User: The target is phosphopantetheine adenylyltransferase from Chloroflexus aurantiacus.

Target sequence: MRIAIYPGSFDPVTYAHLDIARRATRIFDRVIMAVFDRPQKRLLFSTAERLQLLQAVTADLVNVEATSYEMLTVEFARQVGACAIVRGLRAGSDFEAEFQMAQVNQTIDPNIEVVVLMAGRQFAHISSTAVREMASLGRDPVEFTPPVVVAALREKFAQRG

Starting minibinder: MAQIVFERLVEYGLDPEKFALGLAANRITAILDDGAAFAVSITGKTANEVADEQYRKIDEYRQ

This is the structural model for those sequences.
Amino acid sequence: MRIAIYPGSFDPVTYAHLDIARRATRIFDRVIMAVFDRPQKRLLFSTAERLQLLQAVTADLVNVEATSYEMLTVEFARQVGACAIVRGLRAGSDFEAEFQMAQVNQTIDPNIEVVVLMAGRQFAHISSTAVREMASLGRDPVEFTPPVVVAALREKFAQRG
Amino acid sequence: MAQIVFERLVEYGLDPEKFALGLAANRITAILDDGAAFAVSITGKTANEVADEQYRKIDEYRQ
């Protein structure tokens, strides 16, 4: 069984993230979308909220699951028996940064690769930053993220004001 | 290096949305949508040499 982790903040999850996760299931038997649990002031959603939303939007994806972690990504990969860390890139992204990260990771565990997938053209404009920005200005990002996430965004910004 | 390998494989005709690159300290692996994987050592090689070797393995697999 080949297991990959797909780490990220997922603040919040978007259709671009889901596309990468779905494509990764063609390569790996299990894909674990892993929310990094770090107390940072710049995140919109708590770790629990981000995990909850991720679980909701992946419920219908075969062989995709969600969890959180609070250690080095490569150490978490080892802990769950993963052979790979999945990353999504957009056109114009810097493969060298991912390659350098793979070299650092291999200092810690030589058995774990970074596997890079290029975002589909239909998802290239979708980011969590764009989603948060649209919602903060009162615009539901319905084209960028699933309805349950749109609802959570409306609720979050209603609480702020 | 990895950028050049990716670009060269696309130039050879691979769909950039239908393969992945596995990146490791001393190797790059091209991974097709069917899960077929083609690892190439990068030690002592240029990016073009890696890409050419990568494509040769893929071409042999596909006939």
């Amino acid at each position: 069984m080949r297991i990959a982790i797909y780490p990220g903040s997922f603040d919040p999850v978007t259709y671009a993230h889901l596309d990468i996760a779905r494509r990764a299931t063609r390569i790996f038997d299990r894909v674990i979308m892993a929310v990094f649990d770090r107390p940072q002031k710049r995140l919109l959603f708590s770790t629990a909220e981000r995990l909850q939303l991720l679980q909701a939007v992946t419920a219908d994806l075969v062989n995709v699951e969600a969890t959180s972690y609070e250690m080095l990504t490569v150490e978490f990969a080892r802990q769950v028996g993963a052979c790979a860390i999945v990353r999504g890139l957009r056109a114009g992204s810097d493969f060298e940064a991912e390659f350098q990260m793979a070299q650092v990771n291999q200092t810690i565990d030589p058995n774990i690769e970074v596997v890079v997938l290029m975002a589909g053209r239909q998802f290239a404009h979708i980011s969590s930053t764009a989603v948060r920005e649209m919602a903060s200005l009162g615009r539901d990002p319905v084209e960028f993220t699933p309805p349950v996430v749109v609802a959570a965004l409306r609720e979050k910004f209603a609480q702020r004001g | 290096m990895a950028q050049i390998v990716f670009e060269r494989l696309v130039e050879y005709g691979l769909d950039p949305e239908k393969f992945a690159l596995g990146l490791a300290a001393n190797r790059i692996t091209a991974i097709l949508d069917d899960g077929a994987a083609f690892a190439v050592s990068i030690t002592g090689k240029t990016a073009n040499e890696v890409a050419d070797e990568q494509y040769r393995k893929i071409d042999e697999y596909r006939q």

Expert: All structures here, and all verdicts on whether a mutation strengthens, weakens or preserves binding, are computed rather than measured.

User: What happens to binding if we go with A2S/A25I?

Expert: It is predicted to get much weaker. The binder's Ala2, in the first helix, packs against the target's Phe95 and Phe99, while its loop residue Ala25 rests on Gln103 and Gln106. The variant has no reliable pose, so either polar serine or branched isoleucine could be responsible.

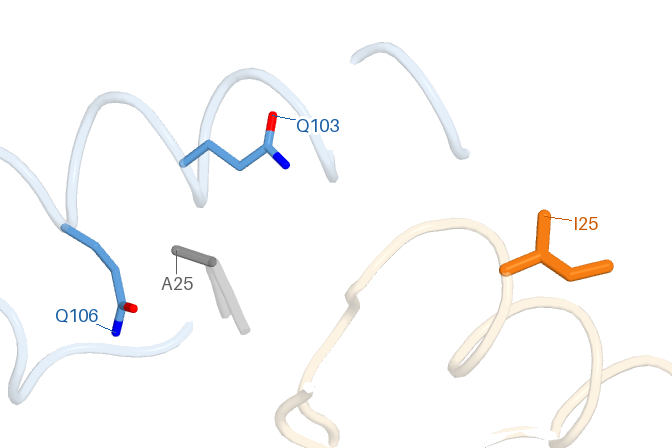
A25I overlaid on the earlier pose near target Gln103 and Gln106, with the old side chain gray, the new orange and target residues blue. The close-ups each come from a single predicted structure, whose polar contacts are dashed; only those that persist from model to model count as bonds in the text.

User: Would G22H/I31L outcompete the incumbent, still the starting design?

Expert: No, it is predicted to lose badly, with no dependable pose. The binder's Gly22, in the first strand, grazes target residues Glu113 to Val115, and Ile31, in the second, packs against the target's Ile27 and Val115. Histidine may crowd the interface, or leucine may fit poorly.

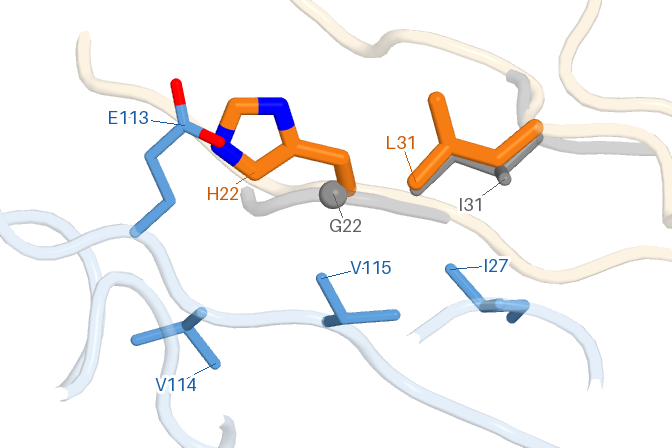
G22H/I31L with target Ile27, Glu113, Val114 and Val115.

User: Would you expect I4E to help the binder engage the target?

Expert: Yes, it is predicted to help, and becomes the incumbent. Neither residue at this helix position contacts the target steadily, but the binder's Leu21 gains packing against target Phe95. The benefit may be indirect.

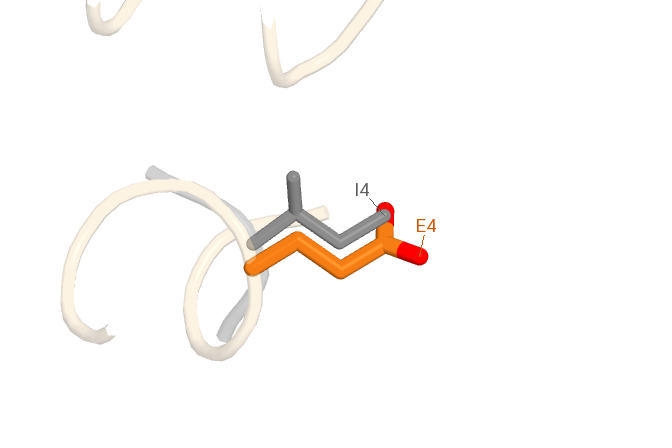
I4E, with no target residue near enough to draw.

User: How does binding respond to F6Y/D34E?

Expert: It drops sharply in the prediction, leaving no trustworthy pose. The binder's helix residue Phe6 packs against the target's Phe95 and Met118, while Asp34, in a loop, has no steady contact. This round cannot separate the added hydroxyl from the longer acid.

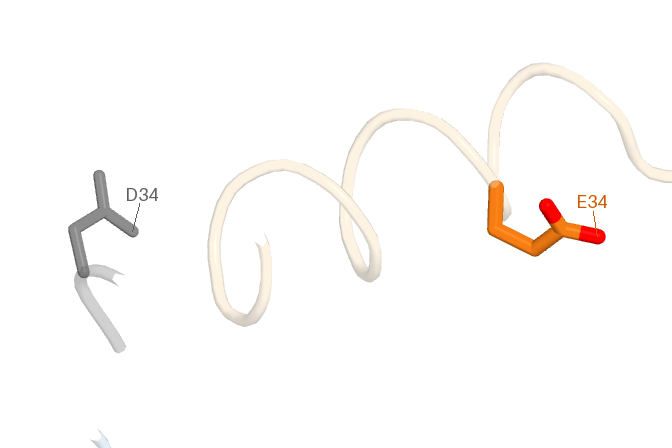
D34E overlaid on the earlier pose, with no target residue in range.

User: Would A24K/D34E beat the incumbent?

Expert: No, it is expected to lose. Binder Ala24, in the first strand, only brushes the target, whereas lysine hydrogen-bonds to the backbone of target Pro110 and packs against Glu113. Glu34 grazes the target's Arg26. Binder Ala25 loses its packing on Gln106, though D34E, shared with the previous round, is also a suspect.

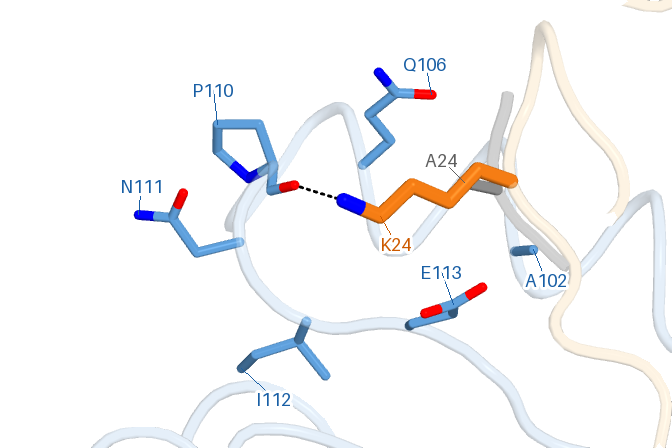
A24K with target Ala102, Gln106 and Pro110 through Glu113.

User: Should L21K help engagement?

Expert: No, it is predicted to hinder it severely, with no convincing pose. The binder's Leu21 packs against target Phe95 and pairs backbone to backbone with Val116. Lysine could offer the same backbone bond, so the likely trouble is charge in a hydrophobic spot.

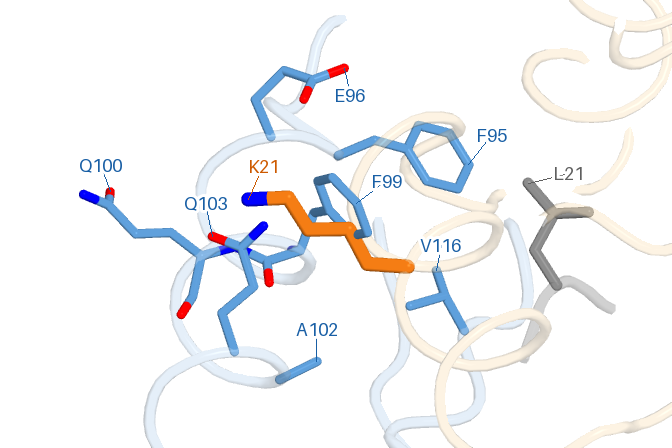
L21K overlaid on the earlier pose, with target residues including Phe95, Phe99 and Val116.

User: What happens to binding with F6Y/Y12H?

Expert: Predicted binding improves, making this the incumbent. The binder's Tyr6 keeps phenylalanine's packing against target Phe95 and Met118, and helix position 12 has no steady contact before or after. The contacts don't explain the gain, but tyrosine's acceptance here casts more suspicion on D34E.

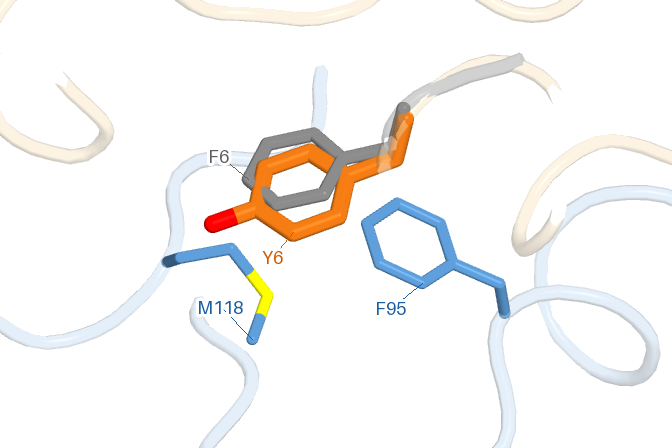
F6Y with target Phe95 and Met118.

User: Would A25Q/R27K outcompete the incumbent?

Expert: Plausibly not; they look evenly matched in the prediction, so the incumbent stays. Binder Gln25 keeps the backbone hydrogen bond to target Gln106 but loses alanine's packing. In the binder's second strand, Lys27 preserves arginine's salt bridge to target Glu113, which Ala24 now also packs against.

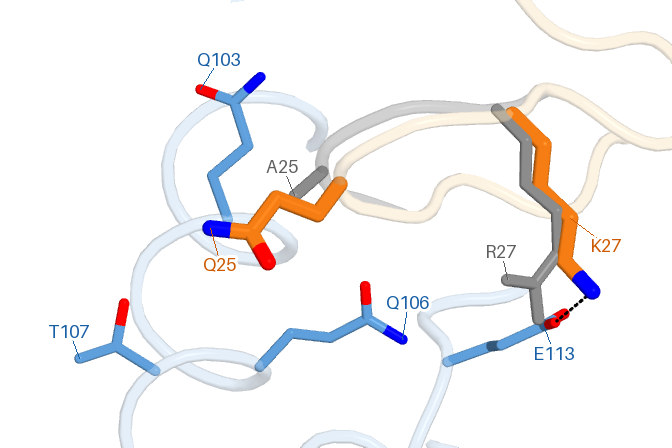
A25Q/R27K with target Gln103, Gln106, Thr107 and Glu113.

User: Would you expect A24K/N26D to help?

Expert: Yes, it should aid modelled binding, and both mutations carry forward. Binder Lys24 again reaches the target's Pro110 backbone and Glu113, an acidic neighbor that plausibly suits it, while binder Arg27 loses its salt bridge there. Loop residue Asp26 only skims target Gln106, as asparagine does. Lys24 makes the same contacts in the losing A24K/D34E variant, so they alone cannot explain the gain.

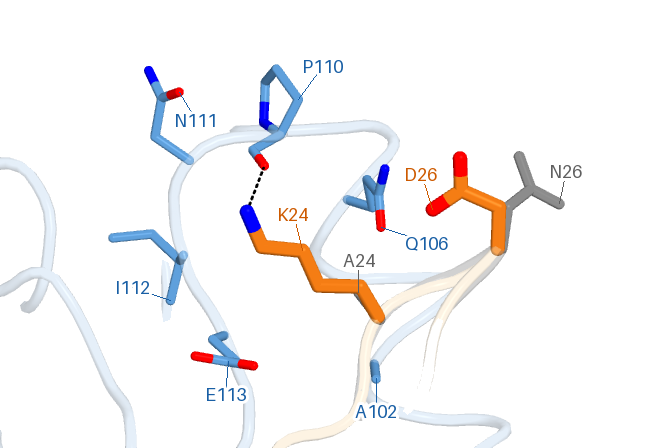
A24K/N26D with target Ala102, Gln106 and Pro110 through Glu113.

User: And if we go with E17D?

Expert: Predicted binding gets weaker. The binder's loop residue Glu17 packs against target Gly120 and hydrogen-bonds to the backbone of Arg121. Aspartate loses both contacts, probably because it is one carbon shorter. Backbone hydrogen bonds from binder Asp17 and Pro16 to the target's Arg23 apparently don't compensate.

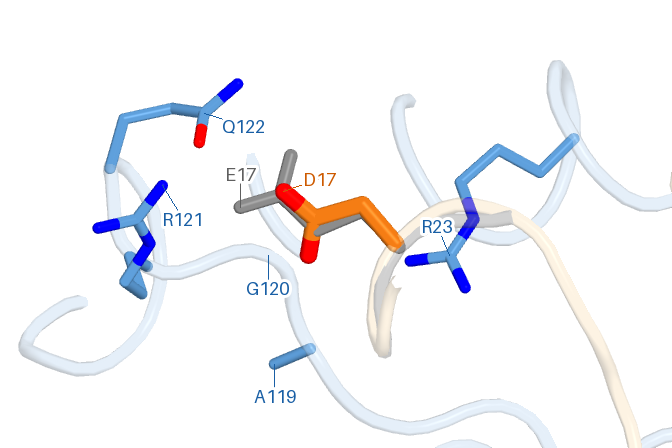
E17D with target Arg23 and Ala119 through Gln122.

User: Would A25G/I42F win against the incumbent?

Expert: No, it is expected to lose. Binder Gly25 trades packing on the target's Gln103 and Gln106 for a backbone bond to Gln106. In another loop, Phe42 packs against target Phe99, as isoleucine does. The binder also loses Leu23's packing on Val116 and the hydrogen bonds from Lys24 to Pro110 and Thr29 to Glu113. Either glycine's flexibility or phenylalanine's bulk might unsettle the strands.

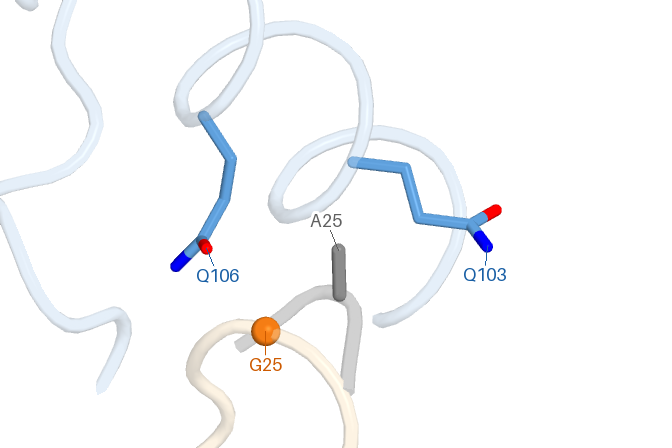
A25G with target Gln103 and Gln106.

User: Would L23A help the binder engage?

Expert: No, predicted engagement suffers greatly, and no credible pose emerges. The binder's strand residue Leu23 packs against the target's Glu98, Phe99 and Val116 and pairs backbones with Val114. Alanine probably leaves that largely hydrophobic space unfilled.

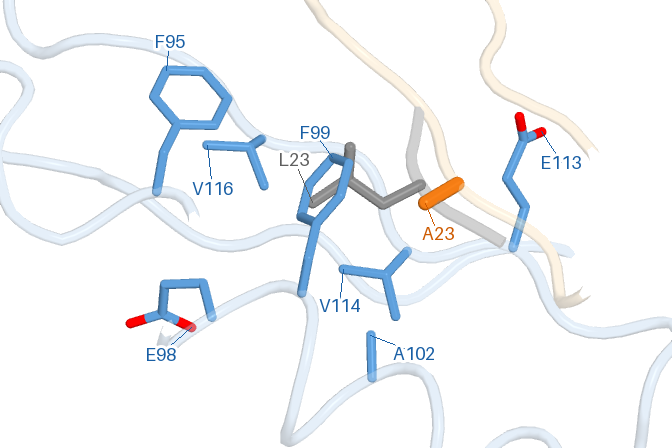
L23A with target residues including Glu98, Phe99, Val114 and Val116.

User: What does A25W do to binding?

Expert: It weakens in the prediction. Binder Trp25 packs against target Gln106 but gives up alanine's contact with Gln103. A large, rigid ring may sit poorly against these polar helix residues.

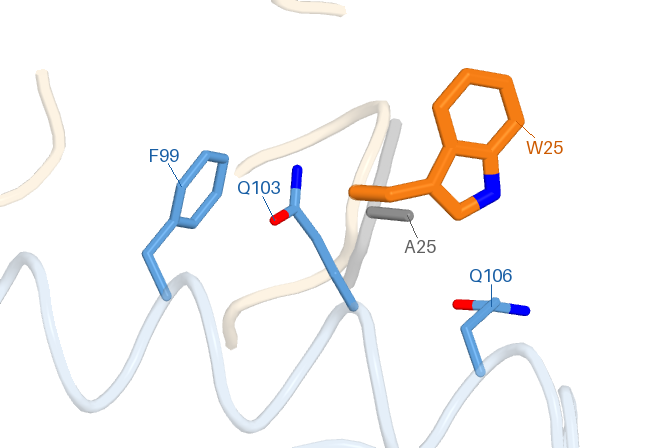
A25W with target Phe99, Gln103 and Gln106.

User: Would F19L/L32F outcompete the incumbent?

Expert: No, it is predicted to fall behind. The binder's strand residues Phe19 and Leu32 only graze the target's Arg23 and Ile27, respectively, and their replacements make no steady contact. Such small losses explain little; the binder's own packing may be disturbed.

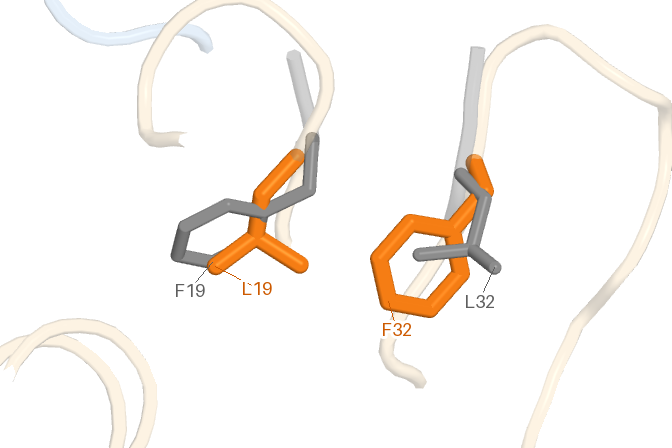
F19L/L32F, with no target residue close enough to show.

User: Would you expect D26S/D33V to help?

Expert: No, it should hinder modelled engagement severely, with no reliable pose. The binder's Asp26 only skims target Gln106, but its loop residue Asp33 forms a salt bridge with the target's Arg26. Valine cannot do that, making it the likelier cause, though serine is not cleared.

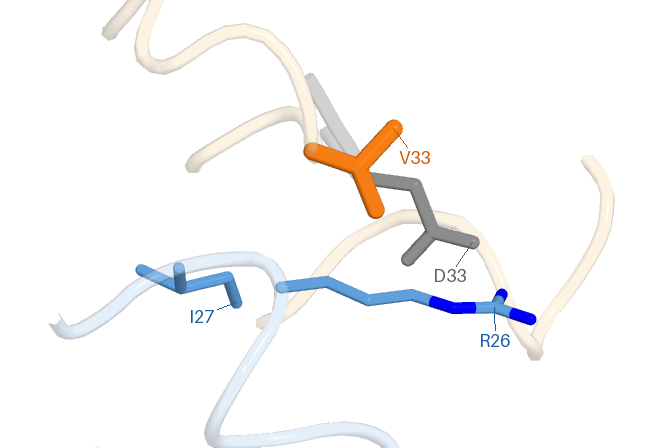
D33V with target Arg26 and Ile27.

User: What happens to binding with L23F/A25R?

Expert: Predicted binding is roughly unchanged, so the incumbent stays. Binder Phe23 keeps leucine's contacts and adds target Ala102, consistent with a site that welcomes hydrophobic bulk. Binder Arg25 exchanges alanine's packing for a backbone bond to target Gln106 and packing on Pro110, while Lys24 loses its bond to Pro110. Gains and losses may cancel.

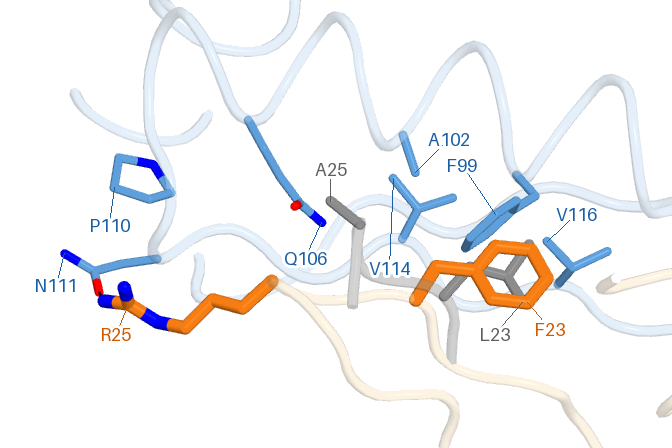
L23F/A25R with target residues including Phe99, Ala102, Gln106, Pro110 and Val116.

User: Which design comes out best?

Expert: The one carrying I4E/F6Y/Y12H/A24K/N26D, predicted to bind far better than the start, with a confidently modelled interface.

Its sequence is: MAQEVYERLVEHGLDPEKFALGLKADRITAILDDGAAFAVSITGKTANEVADEQYRKIDEYRQ

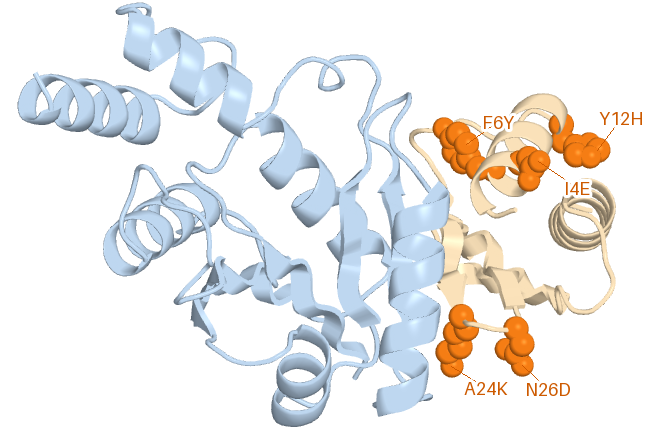
The final complex, with the target pale blue, the binder pale orange and side chains that differ from the start as orange spheres.

User: What does this target want from a binder?

Expert: The predictions favor a strand that pairs with the target's Val114 and Val116 and presents sizable hydrophobic side chains toward Phe95 and Phe99: leucine at binder position 21, and leucine or perhaps phenylalanine at 23. Around it, the best design places an aromatic at 6 against target Phe95 and Met118, Ile31 against Ile27 and Val115, and Ile42 against Phe99. The backbone of its first three residues hydrogen-bonds to target Glu96.

Among polar binder residues, the predictions favor glutamate's reach at 17, an acid at 33 facing the target's Arg26, and Lys24, paired with Asp26, near target Pro110 and Glu113. Glu4 helps without a steady contact. Alanine suits binder position 25, although glutamine and arginine break even alongside other mutations.

They disfavor lysine at 21, alanine at 23, aspartate at 17 and tryptophan at 25. D34E and D33V also look risky, but appear only in paired mutations.